Designing a nanobody against the iron transporter FeoA

The target is FeoA from Burkholderiales, a small protein involved in bacterial uptake of ferrous iron. The site is a patch of strands and neighboring loops, offering mostly nonpolar side chains and exposed backbone.

Target sequence: MNGAAAAAISLDQLPSHQWATVLDVSRPDEAEERELVLRLTEIGFVPGEVVRIVASGVPGREPLAVRLGHTTFALRRHEAALVRVLPGAAGHG

Starting nanobody: QVQLQESGGGLVQAGGSLRLSCAASGYTGSINLMGWYRQAPGKEREFVAAIISNGRTGYADSVKGRFTISRDNAKNTVYLQMNSLKPEDTAVYYCAATVRLGGLRRYWGQGTQVTVSS

Modelled complex:
Amino acid sequence: MNGAAAAAISLDQLPSHQWATVLDVSRPDEAEERELVLRLTEIGFVPGEVVRIVASGVPGREPLAVRLGHTTFALRRHEAALVRVLPGAAGHG
Amino acid sequence: QVQLQESGGGLVQAGGSLRLSCAASGYTGSINLMGWYRQAPGKEREFVAAIISNGRTGYADSVKGRFTISRDNAKNTVYLQMNSLKPEDTAVYYCAATVRLGGLRRYWGQGTQVTVSS
């Protein structure tokens, strides 16, 4: 098995400085999380967009500094957990 | 506008296989990602598998090892080979594509029913 079949994970599980591609933003049952999903989508977390964790704190690992396209955002872990990504080796081939 | 046409759904016994197809047409930008999502009655739509423009693939844990996504670039078609099907795979399967046209635009197919009986 090569890296082409990498498992999808939530963004909060992505190791720092590793590139990934957004696959989906989860649709939770709770109304507060639905509003959060809309906000994440509005700022650009859409399928196909590239992301990278550029900084995280230890312990706690919040907030995560997330590179989304050309912009960096601070996300809390529970916000990042709503974003499913495909981690990969550096760059497009 | 981009149009996605799914085919290949149907009724199959547990342990069986199906191959879904999704043909993309009508686009003028580059396809950044194509994938499959599914929704069972009374449940939220969930991610199944995707293939991105550089050929890398990703799968939900629940289908990894049983499902394989592939792409025929000449036909702008993606396939989902579903093996070792279980009743819990029963759902409407939707094809989705993300196209870069300045920004990213997302398009959905109409869905195809997959029913896995015991």

Every structure and outcome here is a prediction, with no measured affinity behind it. Residues are numbered sequentially along each chain, not by an antibody scheme.

At the start, the binder's framework meets target Leu23, Arg27 and Arg84. CDR1 reaches target Gly48, CDR2 covers Ala5, Thr21, Leu86 and Pro87, and CDR3 lies against Val46, Pro47 and Glu49. Each step makes one or more substitutions in the reference, the best design so far. Substituted positions always belong to the binder.

Step 1 is Leu33Glu in CDR1, where the leucine rests on target Gly48. The binder bearing it is predicted to stick far worse than the reference, and no reliable pose emerges. A glycine offers no side chain to pair with a carboxylate, so the likely cost is a buried charge where a nonpolar contact used to be.

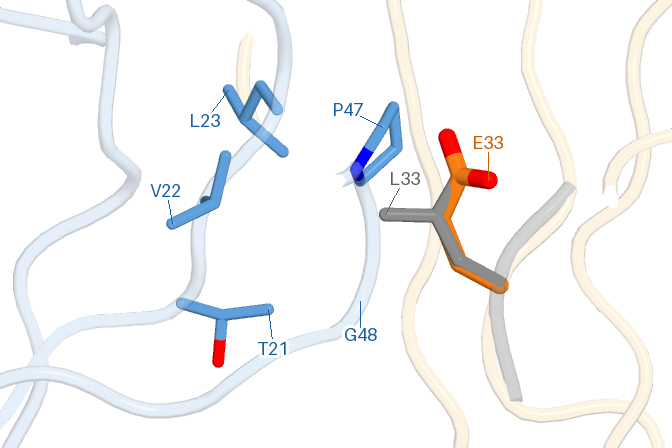
Leu33Glu overlaid on the reference pose near target Leu23, Pro47 and Gly48, with the old side chain gray, the new one orange and target residues blue. In every panel, a dashed line is a polar contact in that particular model; the description keeps to bonds found in a majority of the models.

Step 2 is Asn54Asp, at a CDR2 position with no steady target contact. With this substitution, engagement will likely be enhanced, and the variant becomes the reference. Asp54 makes no steady contact either, but the pose shifts. Binder Arg56 gains hydrogen bonds to target Thr21 and the Leu86 backbone, and binder Arg106 reaches target Val46. The benefit appears indirect, perhaps through how the loop sits.

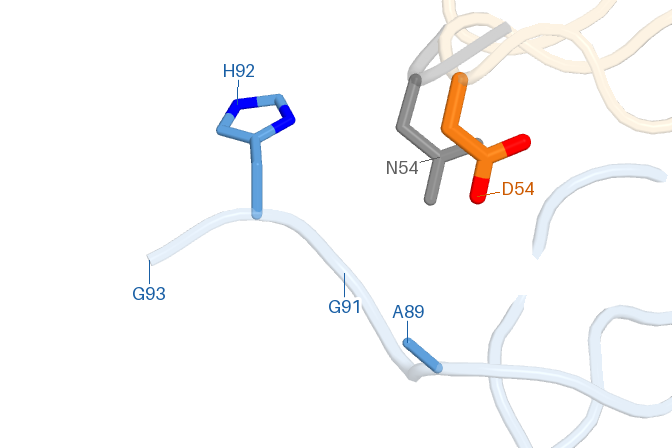
Asn54Asp with target Ala89, Gly91, His92 and Gly93.

Step 3 replaces that still unpartnered aspartate, through Asp54Thr. Predicted binding is about unchanged, and Asp54 stays. The threonine grazes target Ala89 and binder Thr98 picks up target Gly48, while Arg56 loses its newly gained hydrogen bonds. Neither those bonds nor a negative charge at 54 seems essential.

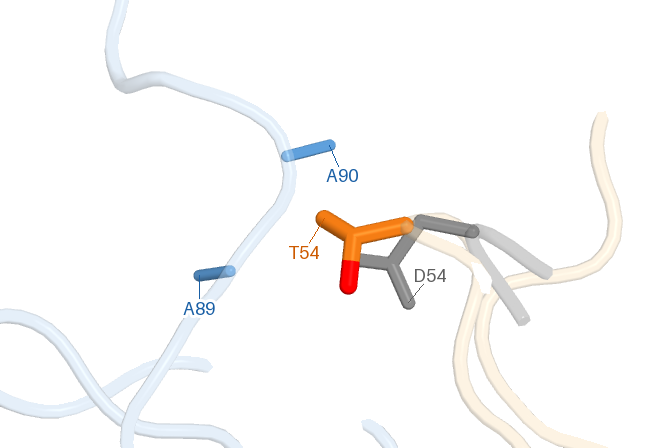
Asp54Thr with target Ala89 and Ala90.

Step 4 is Thr98Asp in CDR3, where the threonine hydrogen-bonds to the backbone of target Pro47. The predicted binding outlook is strongly negative, and the complex cannot be placed with confidence. A charged aspartate probably cannot donate a hydrogen bond to that carbonyl, and it would be costly to shield from water beside the proline.

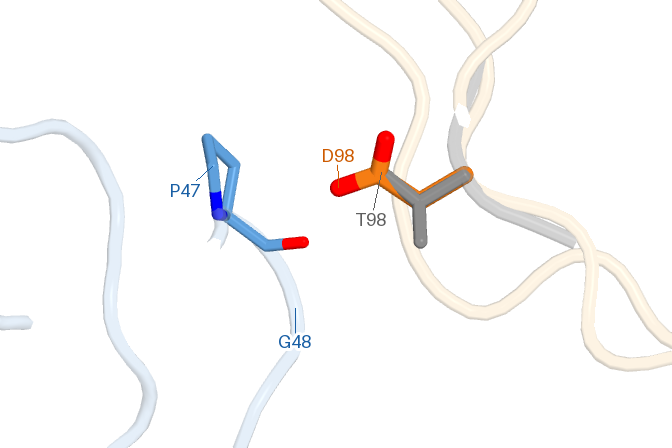
Thr98Asp overlaid on the reference pose beside target Pro47 and Gly48.

Step 5 is Arg56Asn. The arginine hydrogen-bonds to target Thr21 and the backbone of Leu86 and Pro87, and leans on Leu86 and Gly88. The variant is predicted to bind better and becomes the reference. Asparagine keeps the Leu86 contact and the Pro87 bond. As the pose shifts, binder Ile52 and Asp54 reach target Gly88 and binder Tyr37 meets Pro47, although CDR1 gives up some packing. The shorter side chain may let CDR2 settle closer, which could be worth more than the lost hydrogen bonds.

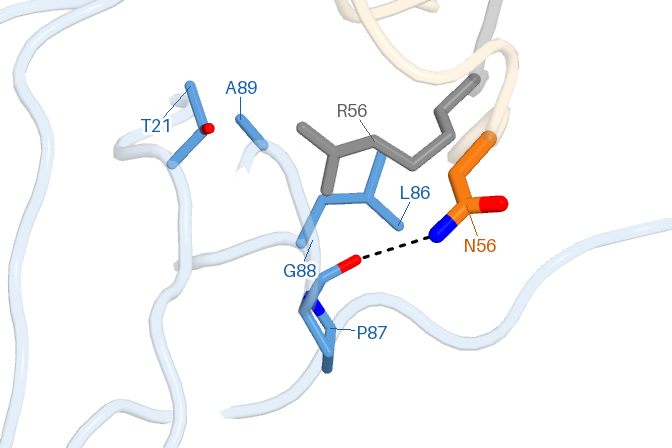
Arg56Asn with target Thr21 and Leu86 through Ala89.

Step 6 combines Thr57Tyr, Gly58Val and Leu104Arg. Thr57 lightly touches target Ala4, Ala6 and Leu86, Gly58 skims Leu86, and Leu104 lies against Glu49. Engagement will likely be severely impaired, and no dependable pose is found. The added bulk could crowd CDR2, but the substitutions cannot be separated. An arginine near target Glu49 is not enough to rescue the set.

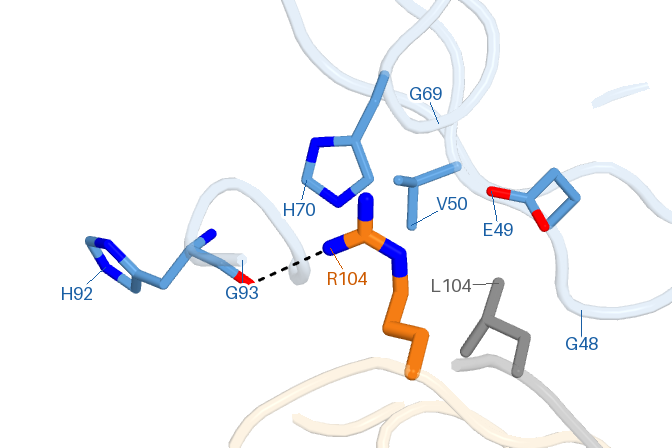
Leu104Arg with target Gly48, Glu49, Val50, Gly69 and His70.

Step 7 brings Ile52Ala, Thr98Tyr and Leu104Val. Ile52 spans target Thr21, Leu86, Gly88 and Ala89, Thr98 bonds to the Pro47 backbone and touches Gly48, and Leu104 contacts Glu49. The set greatly hurts predicted binding. Ala52 only brushes Leu86, while Tyr98 sits on Pro47 and Val104 meets Val46, Gly48 and Glu49. The pose moves, and binder Tyr37 loses its hold on target Pro47 and the Leu23 backbone. New CDR3 contacts apparently fail to repay the losses in CDR2 and the framework.

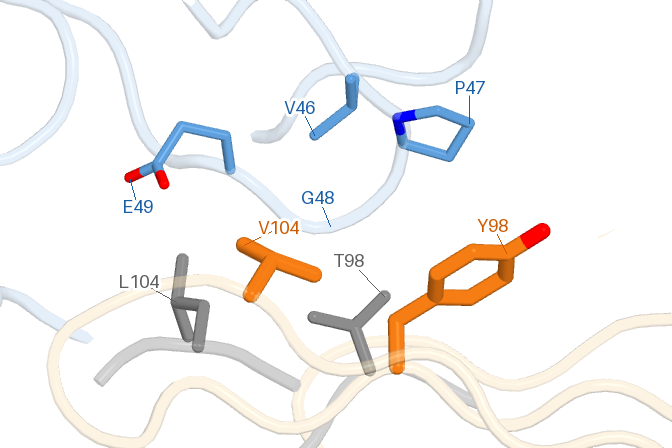
Leu104Val and Thr98Tyr with target Val46 through Glu49.

Step 8 is Ser30Phe, Ile52Tyr and Leu104Asp. Ser30 just reaches target His92, while Ile52 and Leu104 start from the same contacts as before. The predicted outlook for binding is much poorer, with no trustworthy pose. Tyrosine may be too large for the space at 52, and Asp104 may repel target Glu49, but neither is tested alone.

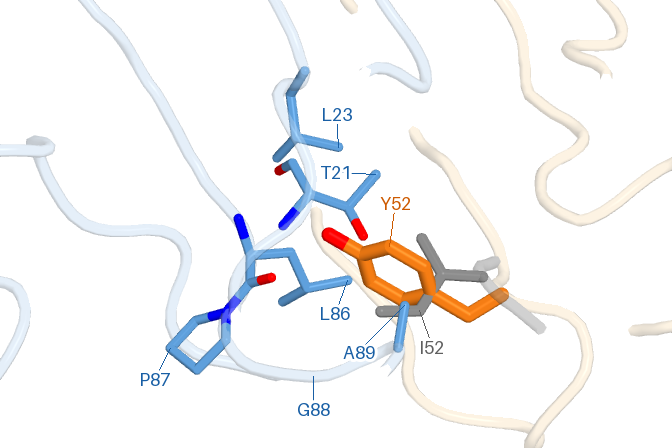
Ile52Tyr overlaid on the reference pose near target Thr21, Leu23 and Leu86 through Ala89.

Step 9 joins Asn32Tyr, Ile52Thr and Asn56Arg. Asn32 hydrogen-bonds to the backbone of target Gly48, Ile52 covers its patch around Leu86, and Asn56 touches Leu86 and bonds to Pro87. This binder is expected to stick far less well than the reference. Tyr32 trades its hydrogen bond for packing against Gly48 and Val50, and Thr52 keeps only faint contact with Thr21 and Leu86. Arg56 recovers its earlier bonds, but binder Asp54 loses target Gly88 and Ala89. Looser CDR2 packing is a plausible cause, though no single substitution can be blamed.

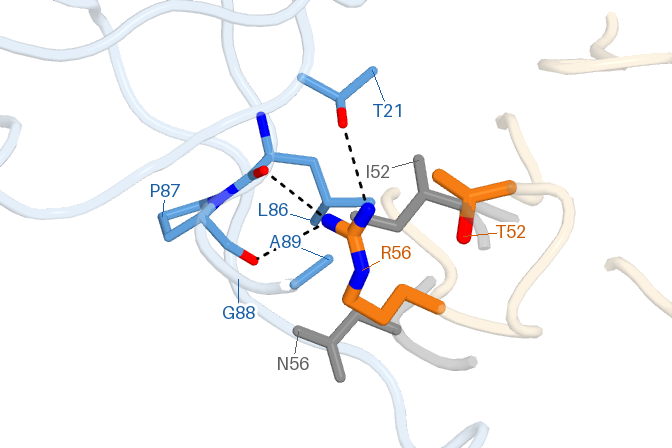
Asn56Arg and Ile52Thr with target Thr21 and Leu86 through Ala89.

Step 10 is Ala50Val, where the alanine lightly touches target Leu23 and Leu86. Engagement will likely be badly impaired, and the model finds no convincing pose. Valine suits leucines chemically, so the problem is probably size. A light contact need not mean there is room to fill.

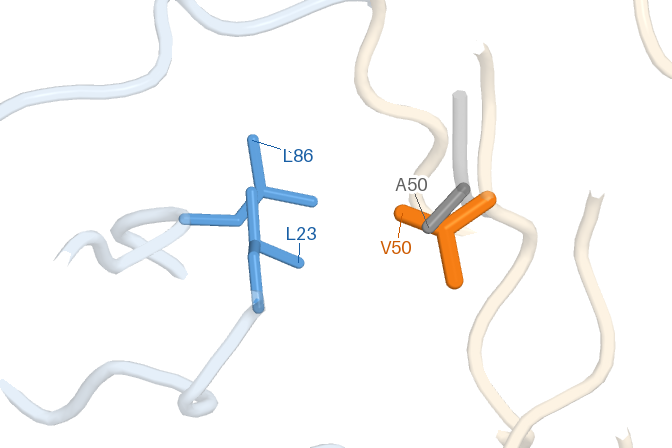
Ala50Val with target Leu23 and Leu86.

Step 11 tries Thr98Val, at the threonine that bonds to the target Pro47 backbone and rests on Gly48. Predicted binding hardly changes, and the reference stands. Valine keeps the Gly48 contact without the hydrogen bond. Set beside the aspartate result, this suggests that a compact, uncharged side chain matters more here than a hydroxyl.

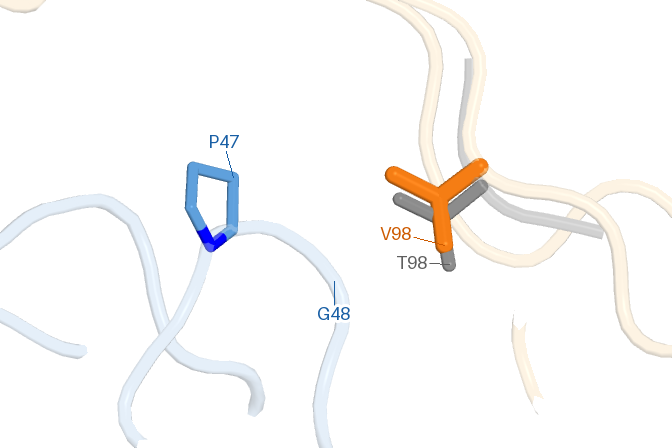
Thr98Val with target Pro47 and Gly48.

Step 12 combines Thr28Ile, Tyr59Trp and Thr98Val. Thr28 has no steady contact, Tyr59 rests on target Ala5, and Thr98 still meets Pro47 and Gly48. The predicted binding outlook is positive, and all three substitutions enter the reference. Trp59 covers target Ala5 through Ala7, and its backbone hydrogen-bonds with that of Ala6 and Ala8. Binder Asn56 leaves target Leu86 and bonds to the Ala4 backbone, while binder Tyr37 and Phe47 gain contacts at target Leu23 and Asp24. Ile28 makes no steady contact and Val98, still on Gly48, was neutral alone. A broad ring lying over small alanines is therefore the likeliest explanation, although Trp59 is not isolated.

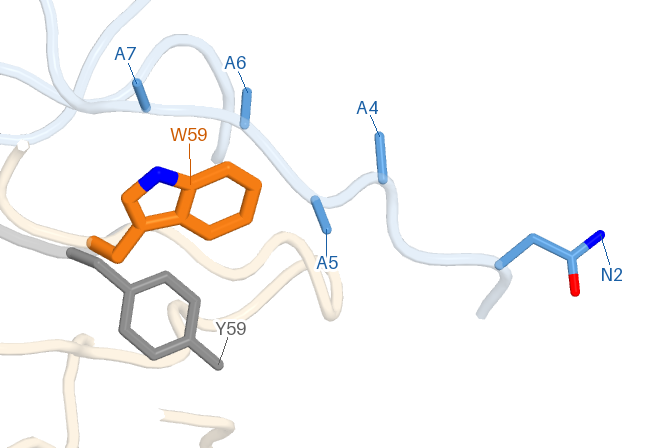
Tyr59Trp with target Asn2 and Ala4 through Ala7.

Step 13 is Gly55Ser, where the glycine skims target Gly3 and Ala4. The variant is predicted to stick about as well as the reference, which keeps its glycine. Serine makes the same slight contacts, so a small side chain seems tolerated without adding anything.

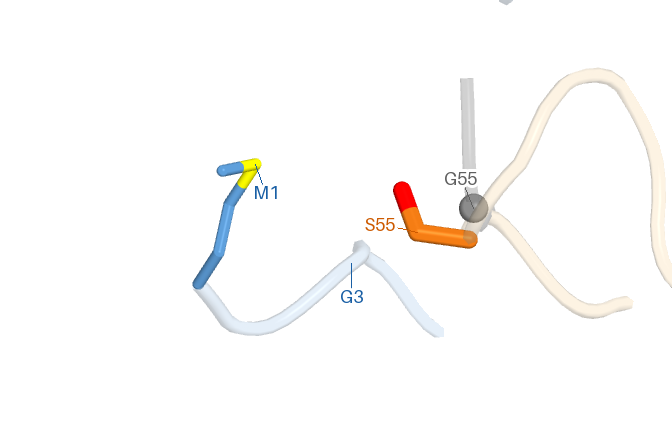
Gly55Ser with target Met1 and Gly3.

Step 14 is Ser53Pro, at a serine in marginal contact with target Ala89. Engagement will likely be sharply reduced. Proline reaches target Ala90, but binder Asp54 loses its packing on Gly88 and Asn56 its packing on Ala4. The rigid ring probably bends CDR2 away from its preferred shape.

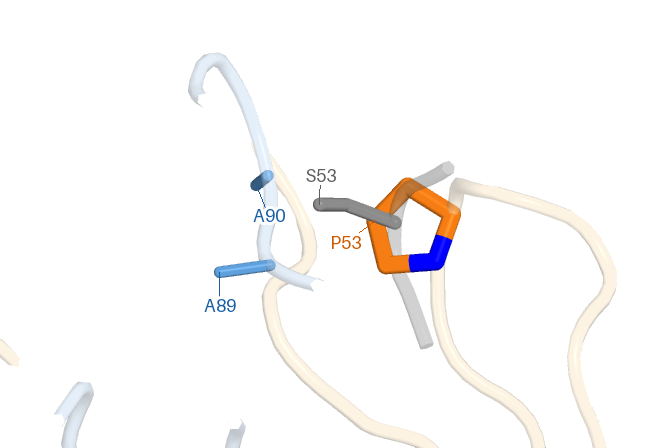
Ser53Pro with target Ala89 and Ala90.

Step 15 makes Asp54Asn, Thr57Ile and Arg106Lys. Asp54 now lies on target Gly88 and Ala89 and bonds to the Ala89 backbone. Thr57 pairs backbone to backbone with Ala4 and Ala6, and Arg106 covers Val46 and Pro47. Together the substitutions hurt predicted binding severely. Asn54 and Ile57 retain only glancing contacts, Lys106 keeps just Val46, and binder Trp59 loses target Ala6. A new bond from binder Ser53 to the Ala90 backbone does not compensate. These conservative-looking changes seem to loosen the backbone pairing, though their individual shares are unknown.

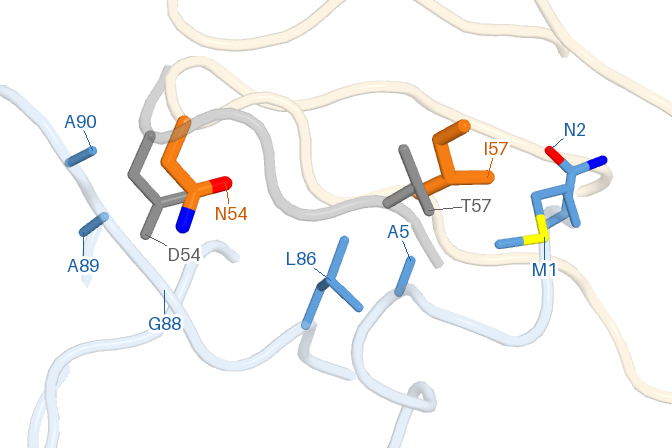
Thr57Ile and Asp54Asn with target Asn2, Ala5, Leu86 and Gly88 through Ala90.

Step 16 is Gly58Leu, where the glycine sits lightly against target Ala6 and Leu86. The predicted outlook is very unfavorable, and no credible pose results. There is probably no room for a large side chain here, which would also fit the earlier set containing Gly58Val.

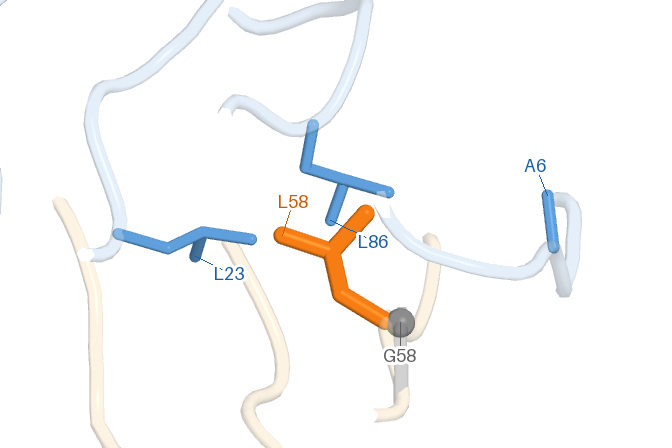
Gly58Leu overlaid on the reference pose near target Ala6, Leu23 and Leu86.

The best design comes from step 12 and carries Thr28Ile, Asn54Asp, Arg56Asn, Tyr59Trp and Thr98Val. It is predicted to bind far better than the start, with moderate confidence in the modelled interface.

Final nanobody: QVQLQESGGGLVQAGGSLRLSCAASGYIGSINLMGWYRQAPGKEREFVAAIISDGNTGWADSVKGRFTISRDNAKNTVYLQMNSLKPEDTAVYYCAAVVRLGGLRRYWGQGTQVTVSS

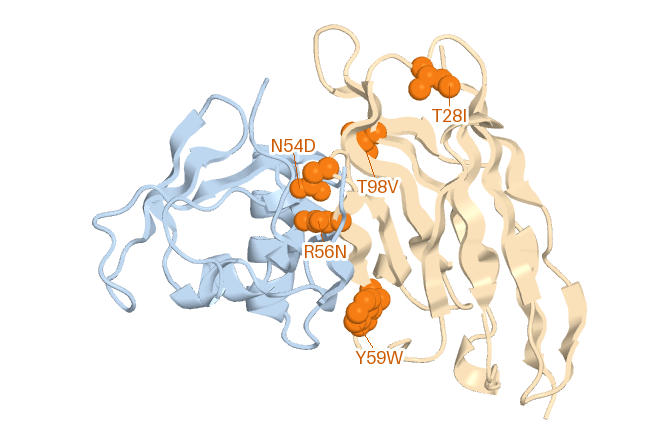
The final complex, with the target pale blue, the binder pale orange and side chains that differ from the start as orange spheres.

The predictions favor a binder whose CDR2 fits closely between the target's N-terminal alanines and its Leu86 to Ala89 stretch. That means small residues at binder positions 50 and 58, aspartate at 54 and a short polar asparagine at 56. It probably also means isoleucine at 52, threonine at 57 and tryptophan at 59, with the last two pairing through their backbones, though these were only varied in combination. Around target Pro47 and Gly48, the predictions favor leucine at binder position 33 and threonine or valine at 98. Binder Tyr37, Glu44 and Phe47, never varied, hold target Leu23, Asp24 and Arg27, with Glu44 forming a salt bridge to Arg27. The changes to avoid are acidic side chains at 33 or 98, extra bulk at 50 or 58, and proline at 53.